A tyrosine on a β-strand sat in the middle of this site, with both CDR2 and CDR3 of a nanobody close by. The target was a WYL domain-containing protein from Peribacillus, possibly just one domain of it. Everything said here about structures and binding came from computational prediction, not measurement.

Target sequence: MSEYWQLEKCSFAFYTENLKVMRSINRSYSDRIRITAEYFKDGKLRRKQYRFGNAELRRIRGYIASE

Starting nanobody: QVQLVESGGGLVQAGDSLRLSCAASGRTSSLNITAWFRQAPGKEREFVAAIDLYDGGEYYADSVRGRFTISKDNAKNTVNLRMNSLKSEDTAIYYCAAGRIPRPRDVLNPREYDYWGQGTQVTVSS

A model of the two together, with the target as the first chain:
């Protein structure tokens, strides 16, 4: 499950439970999508939240659409 | 009614460790998240860490990941924050908060929390 919402003008949050999406963001080496928080259960990463701007909107929407 | 009381704050040097505790009392059965927030002078209150009281899952802000550990002590009904490798940037008033938060995306949002402690000061000197 993944979703995004606006925090303020030109600033968004992206939440994901999808490990494939997390790996795709990591492989992109994008400094424009910043990790804000991580969630662990039983010592394993399960969820991430990120912050991003307008330039990444299409990419983020693509991740959500492919689920 | 739920009451939250923080303890364990103090003055320490950079690189030191400190342990905060949040004691909860009252009607706590409906609450699923206990979190720590902090507020430095002139800044907005920011998320630090949270624990899901039912499944034990742990949330960490990126700025504290790997340095802070949140845990629950069910026998004492407390939630503890162990803070290692403290930096001057960690200086703040630390607040315990609790709420019923059905959506994981809302855990970082202080407005979702119904109950707040009075805060405990943590000061990290260089």

Numbering runs sequentially along each chain, without an antibody scheme; every target residue mentioned is numbered below 50 and every binder residue above it.

That tyrosine was the target's Y39. The binder's E58, Y60 and D62 made backbone hydrogen bonds to F40, E38 and T36 on the same strand, and its R65 formed a salt bridge with E38. From CDR3, P104, R105 and L108 reached across the neighbouring surface.

The first design swapped D to S at position 55, R to N at position 105 and L to I at position 108. It was predicted to leave the binder far less able to bind. D55 had hydrogen-bonded to the target's Y39, L108 had rested on A37, and R105 had lain across E3, W5 and Y15, forming a salt bridge with E3. The variant could not be placed reliably. Asparagine lacks arginine's reach and charge, a plausible cost, though any of the swaps could have contributed.

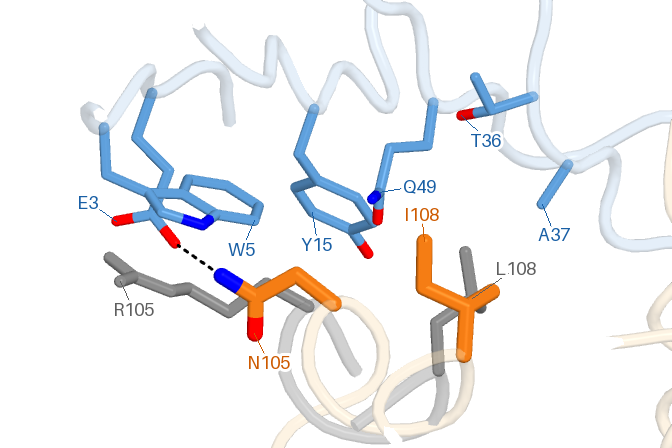
R to N at 105 and L to I at 108 near the target's E3, W5, Y15 and A37, with old side chains gray, new ones orange and target residues blue. In every panel, a dashed line is a polar contact in that particular model; the text counts only contacts that most of the models share.

With G to V at position 57 and L to T at position 108, the modelled interaction was greatly weakened. G57, in CDR2, had only grazed the target's Y39, F40 and K41. No dependable complex emerged, so I could only suspect that branched valine strained the loop, or that threonine offered A37 too little hydrophobic surface.

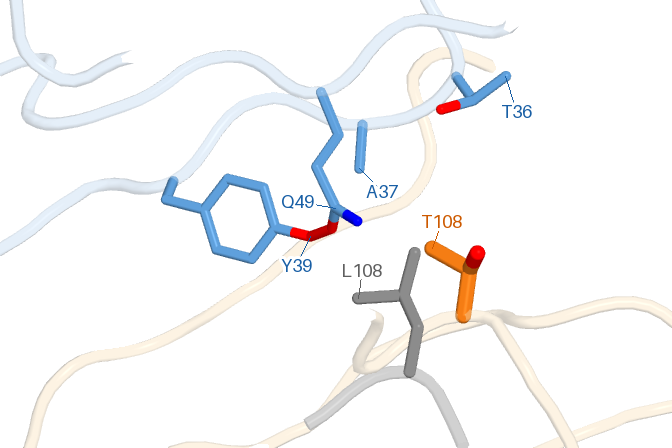
L to T at 108 beside the target's T36, A37, Y39 and Q49.

For Y to K at position 59, P to E at position 104 and R to V at position 105, predicted affinity fell far below the starting design's. Y59 had hydrogen-bonded to the target's R47, and P104 had sat against R47 and Y15. The new arrangement was unresolved, but lysine may have been repelled by R47, and valine could not have paired with E3.

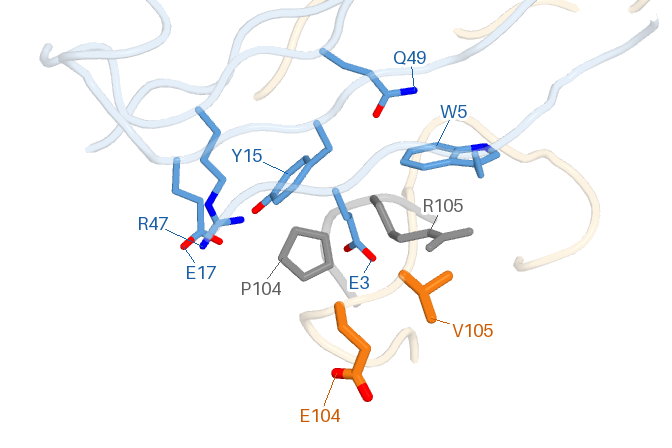
R to V at 105 and P to E at 104, laid onto the earlier pose, with the target's E3, W5, Y15 and R47.

Modelling G to L at position 57, E to D at position 58 and L to R at position 108 gave severely impaired binding, with no trustworthy pose. E58 had bonded to the target's F40 through its backbone, which aspartate could in principle also do. A long, charged arginine seemed a poorer match for the methyl group of A37.

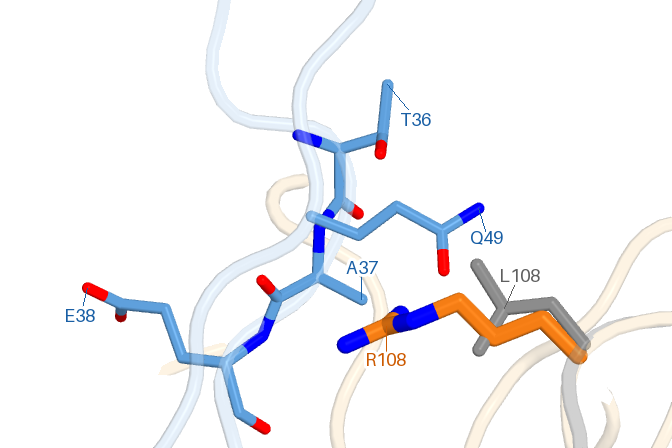
L to R at 108, laid onto the earlier pose, with the target's T36, A37, E38 and Q49.

Carrying E to G at position 58 and Y to D at position 59, the binder was predicted to improve, and this became the best design so far. G58 kept the backbone bond to the target's F40. D59 still touched Y39 and replaced the tyrosine's hydrogen bond to R47 with a salt bridge, while the binder's R105 gained a backbone hydrogen bond to Q49. The charge pairing was an attractive explanation, although neither swap was tried alone.

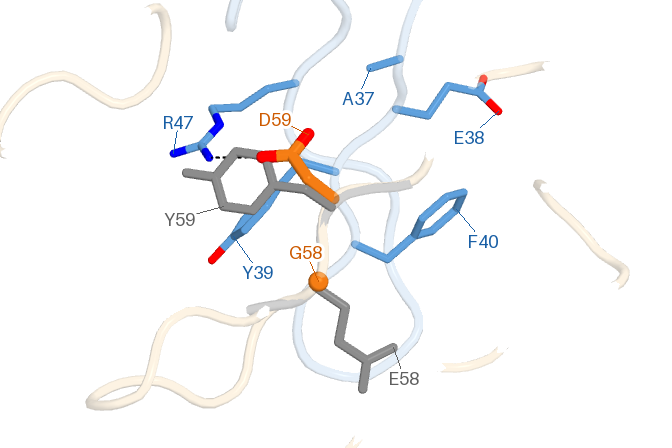
Y to D at 59 and E to G at 58 beside the target's Y39, F40 and R47.

On that background, G to W at position 57 with V to I at position 107 was expected to make the binder much less able to bind. Neither original residue had made substantial contact with the target. The variant found no convincing position, so contacts could not explain the result.

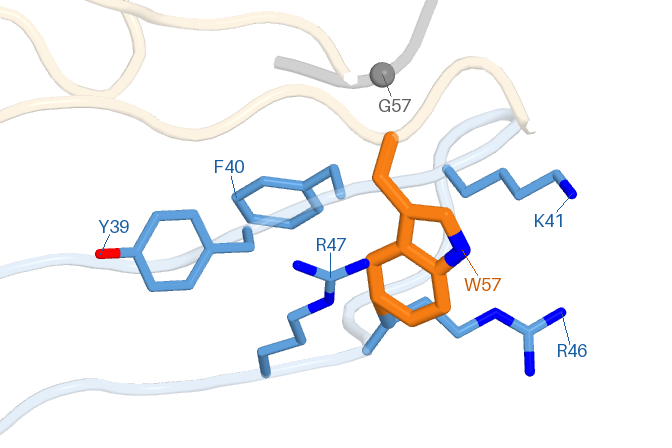
G to W at 57 with the target's Y39, F40, K41, R46 and R47.

With G to W at position 57, D to G at position 59 and V to I at position 107, the computed interaction was strengthened, and all three swaps were carried forward. W57 lay against the target's Y39, K41 and R47, where an indole suits both an aromatic ring and long basic side chains. I107 and P104 also closed on Y39, the proline adding a backbone hydrogen bond. G59 gave up the R47 salt bridge, and L108 lost a contact with Q49. D55 exchanged its Y39 bond and its packing against K41 for a backbone hydrogen bond to K41.

Only G59 distinguished this design from the preceding one. I inferred that removing the side chain gave the larger residues room or freedom to settle around Y39.

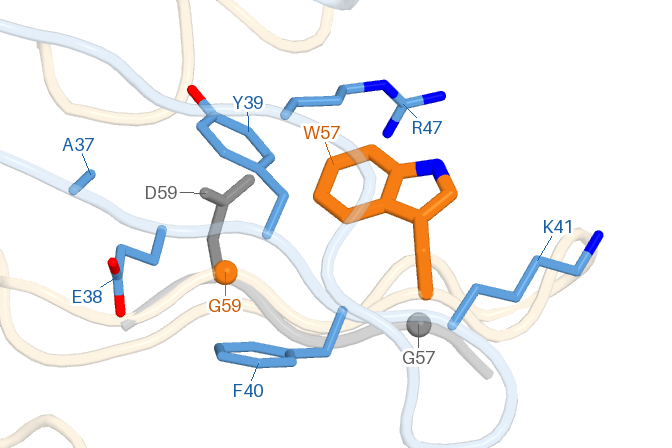
G to W at 57 and D to G at 59 with the target's Y39, K41 and R47.

For W to S at position 57, P to F at position 104 and E to Y at position 112, predicted affinity dropped steeply from the best design so far. No reliable pose was obtained. Serine could hardly have covered the target's Y39, K41 and R47 as tryptophan had, and phenylalanine may have crowded the proline's place among Y15, Y39 and R47. The binder's E112 had made no lasting contact.

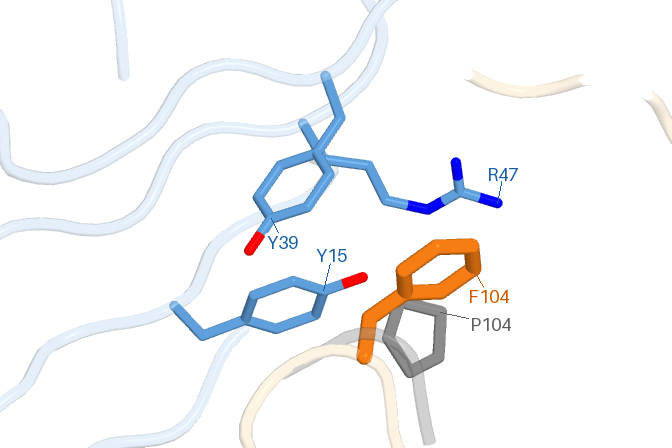
P to F at 104 among the target's Y15, Y39 and R47.

The prediction for W to D at position 57, G to Y at position 58 and G to Y at position 59 was heavily impaired binding. Aspartate might have complemented the target's K41 or R47, but no credible complex formed to show it. Losing the indole and replacing both glycines with rings probably reshaped this part of CDR2.

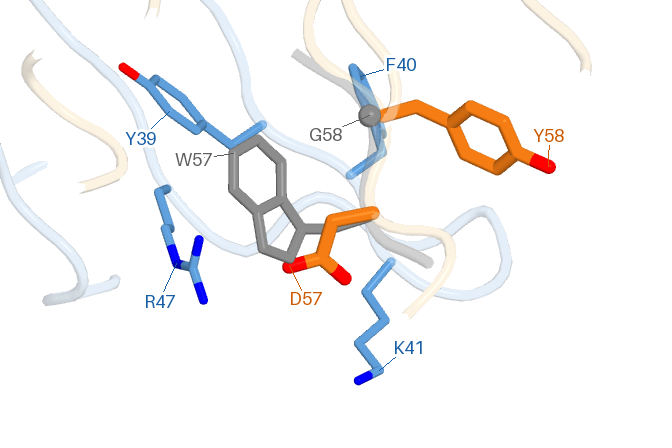
W to D at 57 and G to Y at 58 beside the target's Y39, F40, K41 and R47.

Carrying G to A at position 58 and I to D at position 107, the binder was predicted to bind less well than the best design so far. A58 preserved the bond to the target's F40, and D107 still touched Y39, now hydrogen-bonding to it. However, the binder's P104 lost both its packing and its backbone bond with Y39. New contacts from W57 to R46 and L108 to Q49 apparently did not compensate. A charge at 107 may have disturbed the hydrophobic cluster around the tyrosine.

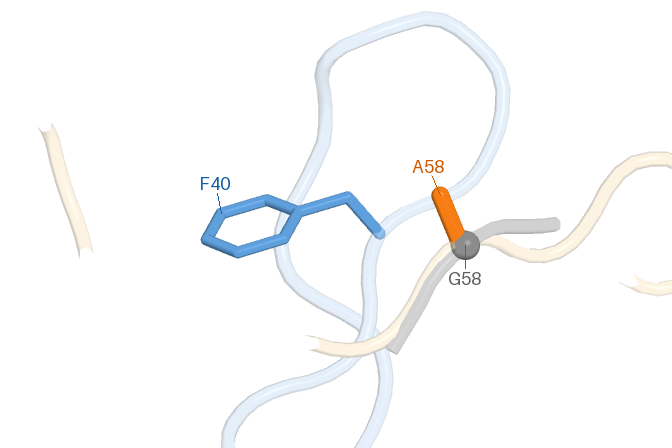
G to A at 58 next to the target's F40.

The design with P to E at position 104, R to E at position 105 and L to I at position 108 was thought to be far less able to bind. Its placement was uncertain. Charge reversal at 105 would have set one acid against another at the target's E3, while glutamate at 104 removed the ring that had nestled between Y15 and Y39.

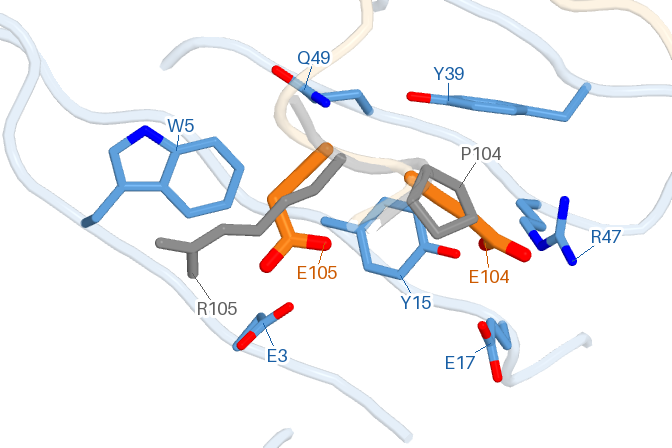
R to E at 105 and P to E at 104, laid onto the earlier pose, with the target's E3, Y15, Y39 and R47.

With W to S at position 57 and G to L at position 59, the predicted interaction was much weakened and the pose remained undefined. The pair removed bulk where it had covered the target's Y39 and added bulk where glycine had seemed to help. Either could have been responsible.

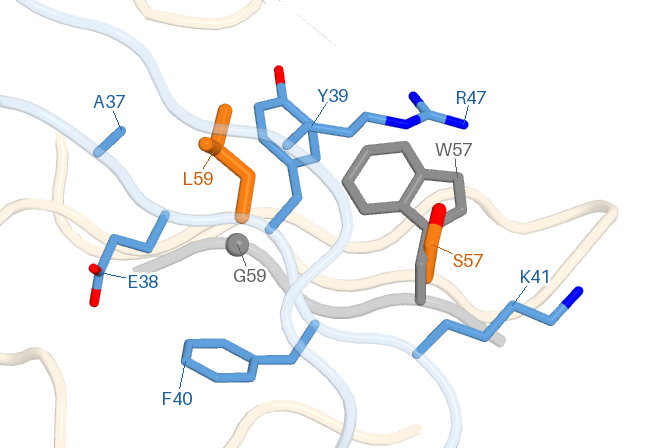
W to S at 57 and G to L at 59 near the target's E38, Y39, K41 and R47.

For D to T at position 55, G to N at position 59 and R to M at position 105, computed affinity was sharply diminished, again without a settled complex. Methionine had the length to lie along the target's W5 and Y15, but no charge for E3. Threonine also removed an acid from beside K41, so the cause stayed ambiguous.

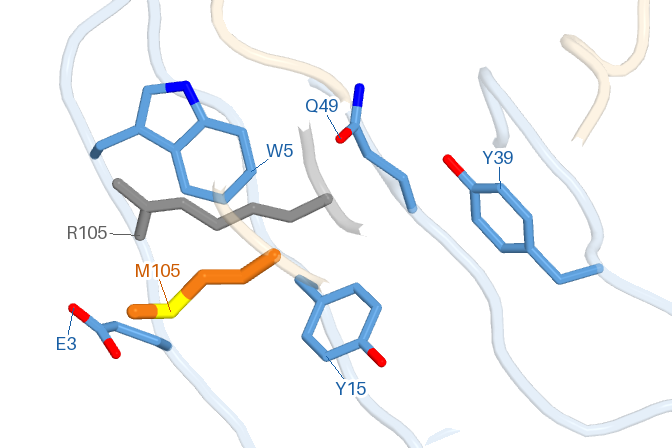
R to M at 105 with the target's E3, W5, Y15 and Q49.

Modelling W to S at position 57, G to E at position 58 and I to L at position 107 gave greatly impaired binding. E58 held the backbone bond to the target's F40 and L107 still met Y39, but S57 merely brushed F40 and K41. The binder also lost the D55 bond to K41, the packing of P104 against Y39 and the R105 bond to Q49. The missing indole seemed the likeliest cause of this loosening across both loops.

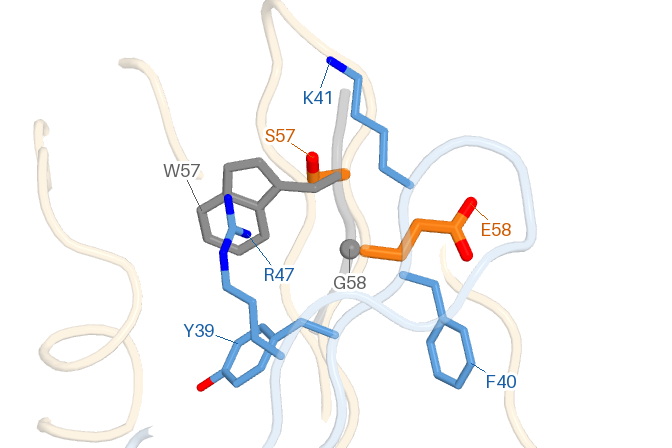
W to S at 57 and G to E at 58 beside the target's Y39, F40, K41 and R47.

Carrying G to R at position 58, R to K at position 105 and L to V at position 108, the binder was expected to fall well short of the best design so far. R58 kept the bond to the target's F40. K105 still lay across E3, W5 and Y15, but made neither the salt bridge nor the Q49 bond, and the shorter V108 scarcely reached A37. D55 also lost its bond to K41, and P104 its packing against Y39. Even chemically conservative swaps in CDR3 seemed to shed useful contacts.

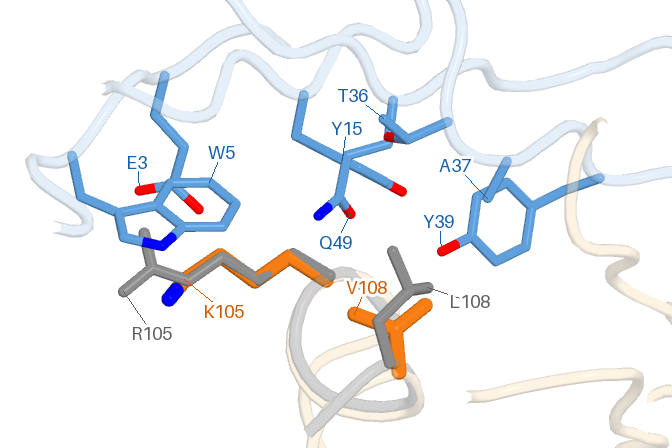
R to K at 105 and L to V at 108 with the target's E3, W5, Y15, A37 and Q49.

The design with G to E at position 58, I to L at position 101 and R to G at position 111 was predicted to be better able to bind, and became the best design so far. The restored E58 made the same backbone bond to the target's F40. Positions 101 and 111 had no persistent target contact before or after, and W57 lost its contact with K41. The contacts did not explain the gain; loop conformation or overall charge may have mattered.

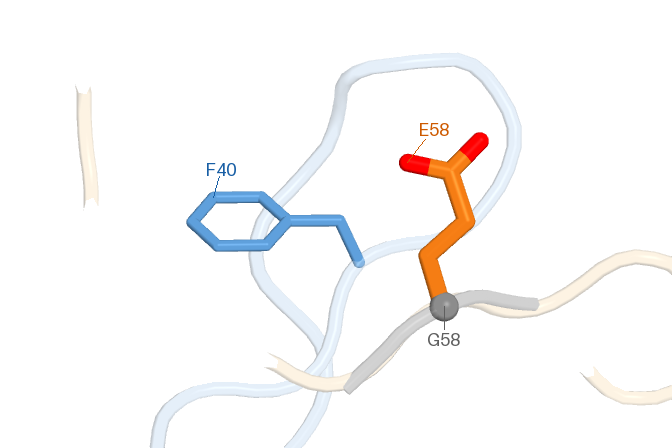
G to E at 58 next to the target's F40.

With P to G at position 104 and R to H at position 105, the modelled interaction was substantially weaker than in that design. G104 only skimmed the target's Y39 and R47, losing the contact with Y15 and the backbone bond to Y39. H105 retained the Q49 bond, but traded the E3 salt bridge for a hydrogen bond and no longer reached W5. Lost surface and a more flexible loop were both plausible causes.

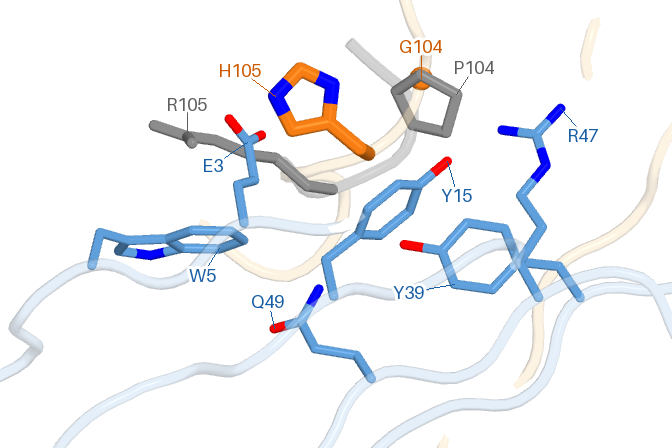
R to H at 105 and P to G at 104 among the target's E3, W5, Y15, Y39 and R47.

For G to N at position 59 and R to K at position 105, predicted affinity was far below the best design so far. N59 leaned on the target's Y39, and W57 picked up contacts with F40, K41 and R46. K105 kept the packing and the Q49 bond but again missed the E3 salt bridge. I suspected that lysine's amine could not stand in for arginine's broad guanidinium group, although N59 may have shared the cost.

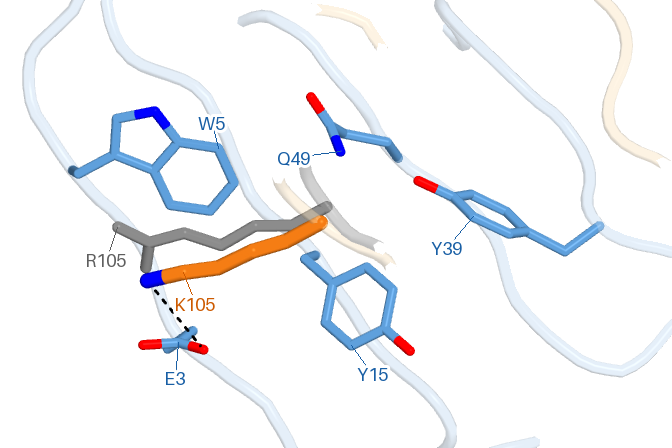
R to K at 105 with the target's E3, W5, Y15 and Q49.

The best design overall was therefore the one that introduced L101 and G111 and restored E58, while inheriting W57, G59 and I107. It was predicted to bind far better than the start, with a confidently modelled interface.

Final nanobody: QVQLVESGGGLVQAGDSLRLSCAASGRTSSLNITAWFRQAPGKEREFVAAIDLYDGWEGYADSVRGRFTISKDNAKNTVNLRMNSLKSEDTAIYYCAAGRLPRPRDILNPGEYDYWGQGTQVTVSS

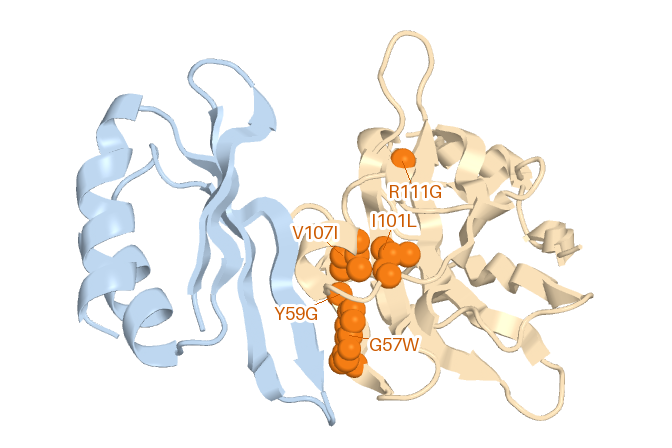
The final complex, with the target pale blue, the binder pale orange and side chains that differ from the start as orange spheres.

The predictions favored a binder that paired its backbone with the target's strand at T36, E38 and F40, through positions 62, 60 and 58, with R65 meeting the charge of E38 and D55 bonding to K41. The bond from position 58 survived several different side chains. Around the target's Y39, they favored tryptophan at 57, proline at 104 and hydrophobic isoleucine at 107. Aspartate served at 59 while 57 was glycine, but tryptophan at 57 fared well only with glycine at 59.

They also favored arginine at 105, spanning the target's W5 and Y15 while pairing with E3, and leucine at 108 against A37 and Q49. Every design replacing W57, P104, R105 or L108 was predicted to bind much worse, though always with other swaps present. On that evidence, the things to avoid were shrinking 57, filling 59 beside the tryptophan, putting a charge at 107, and giving up the proline, arginine or leucine of CDR3, even for a close relative.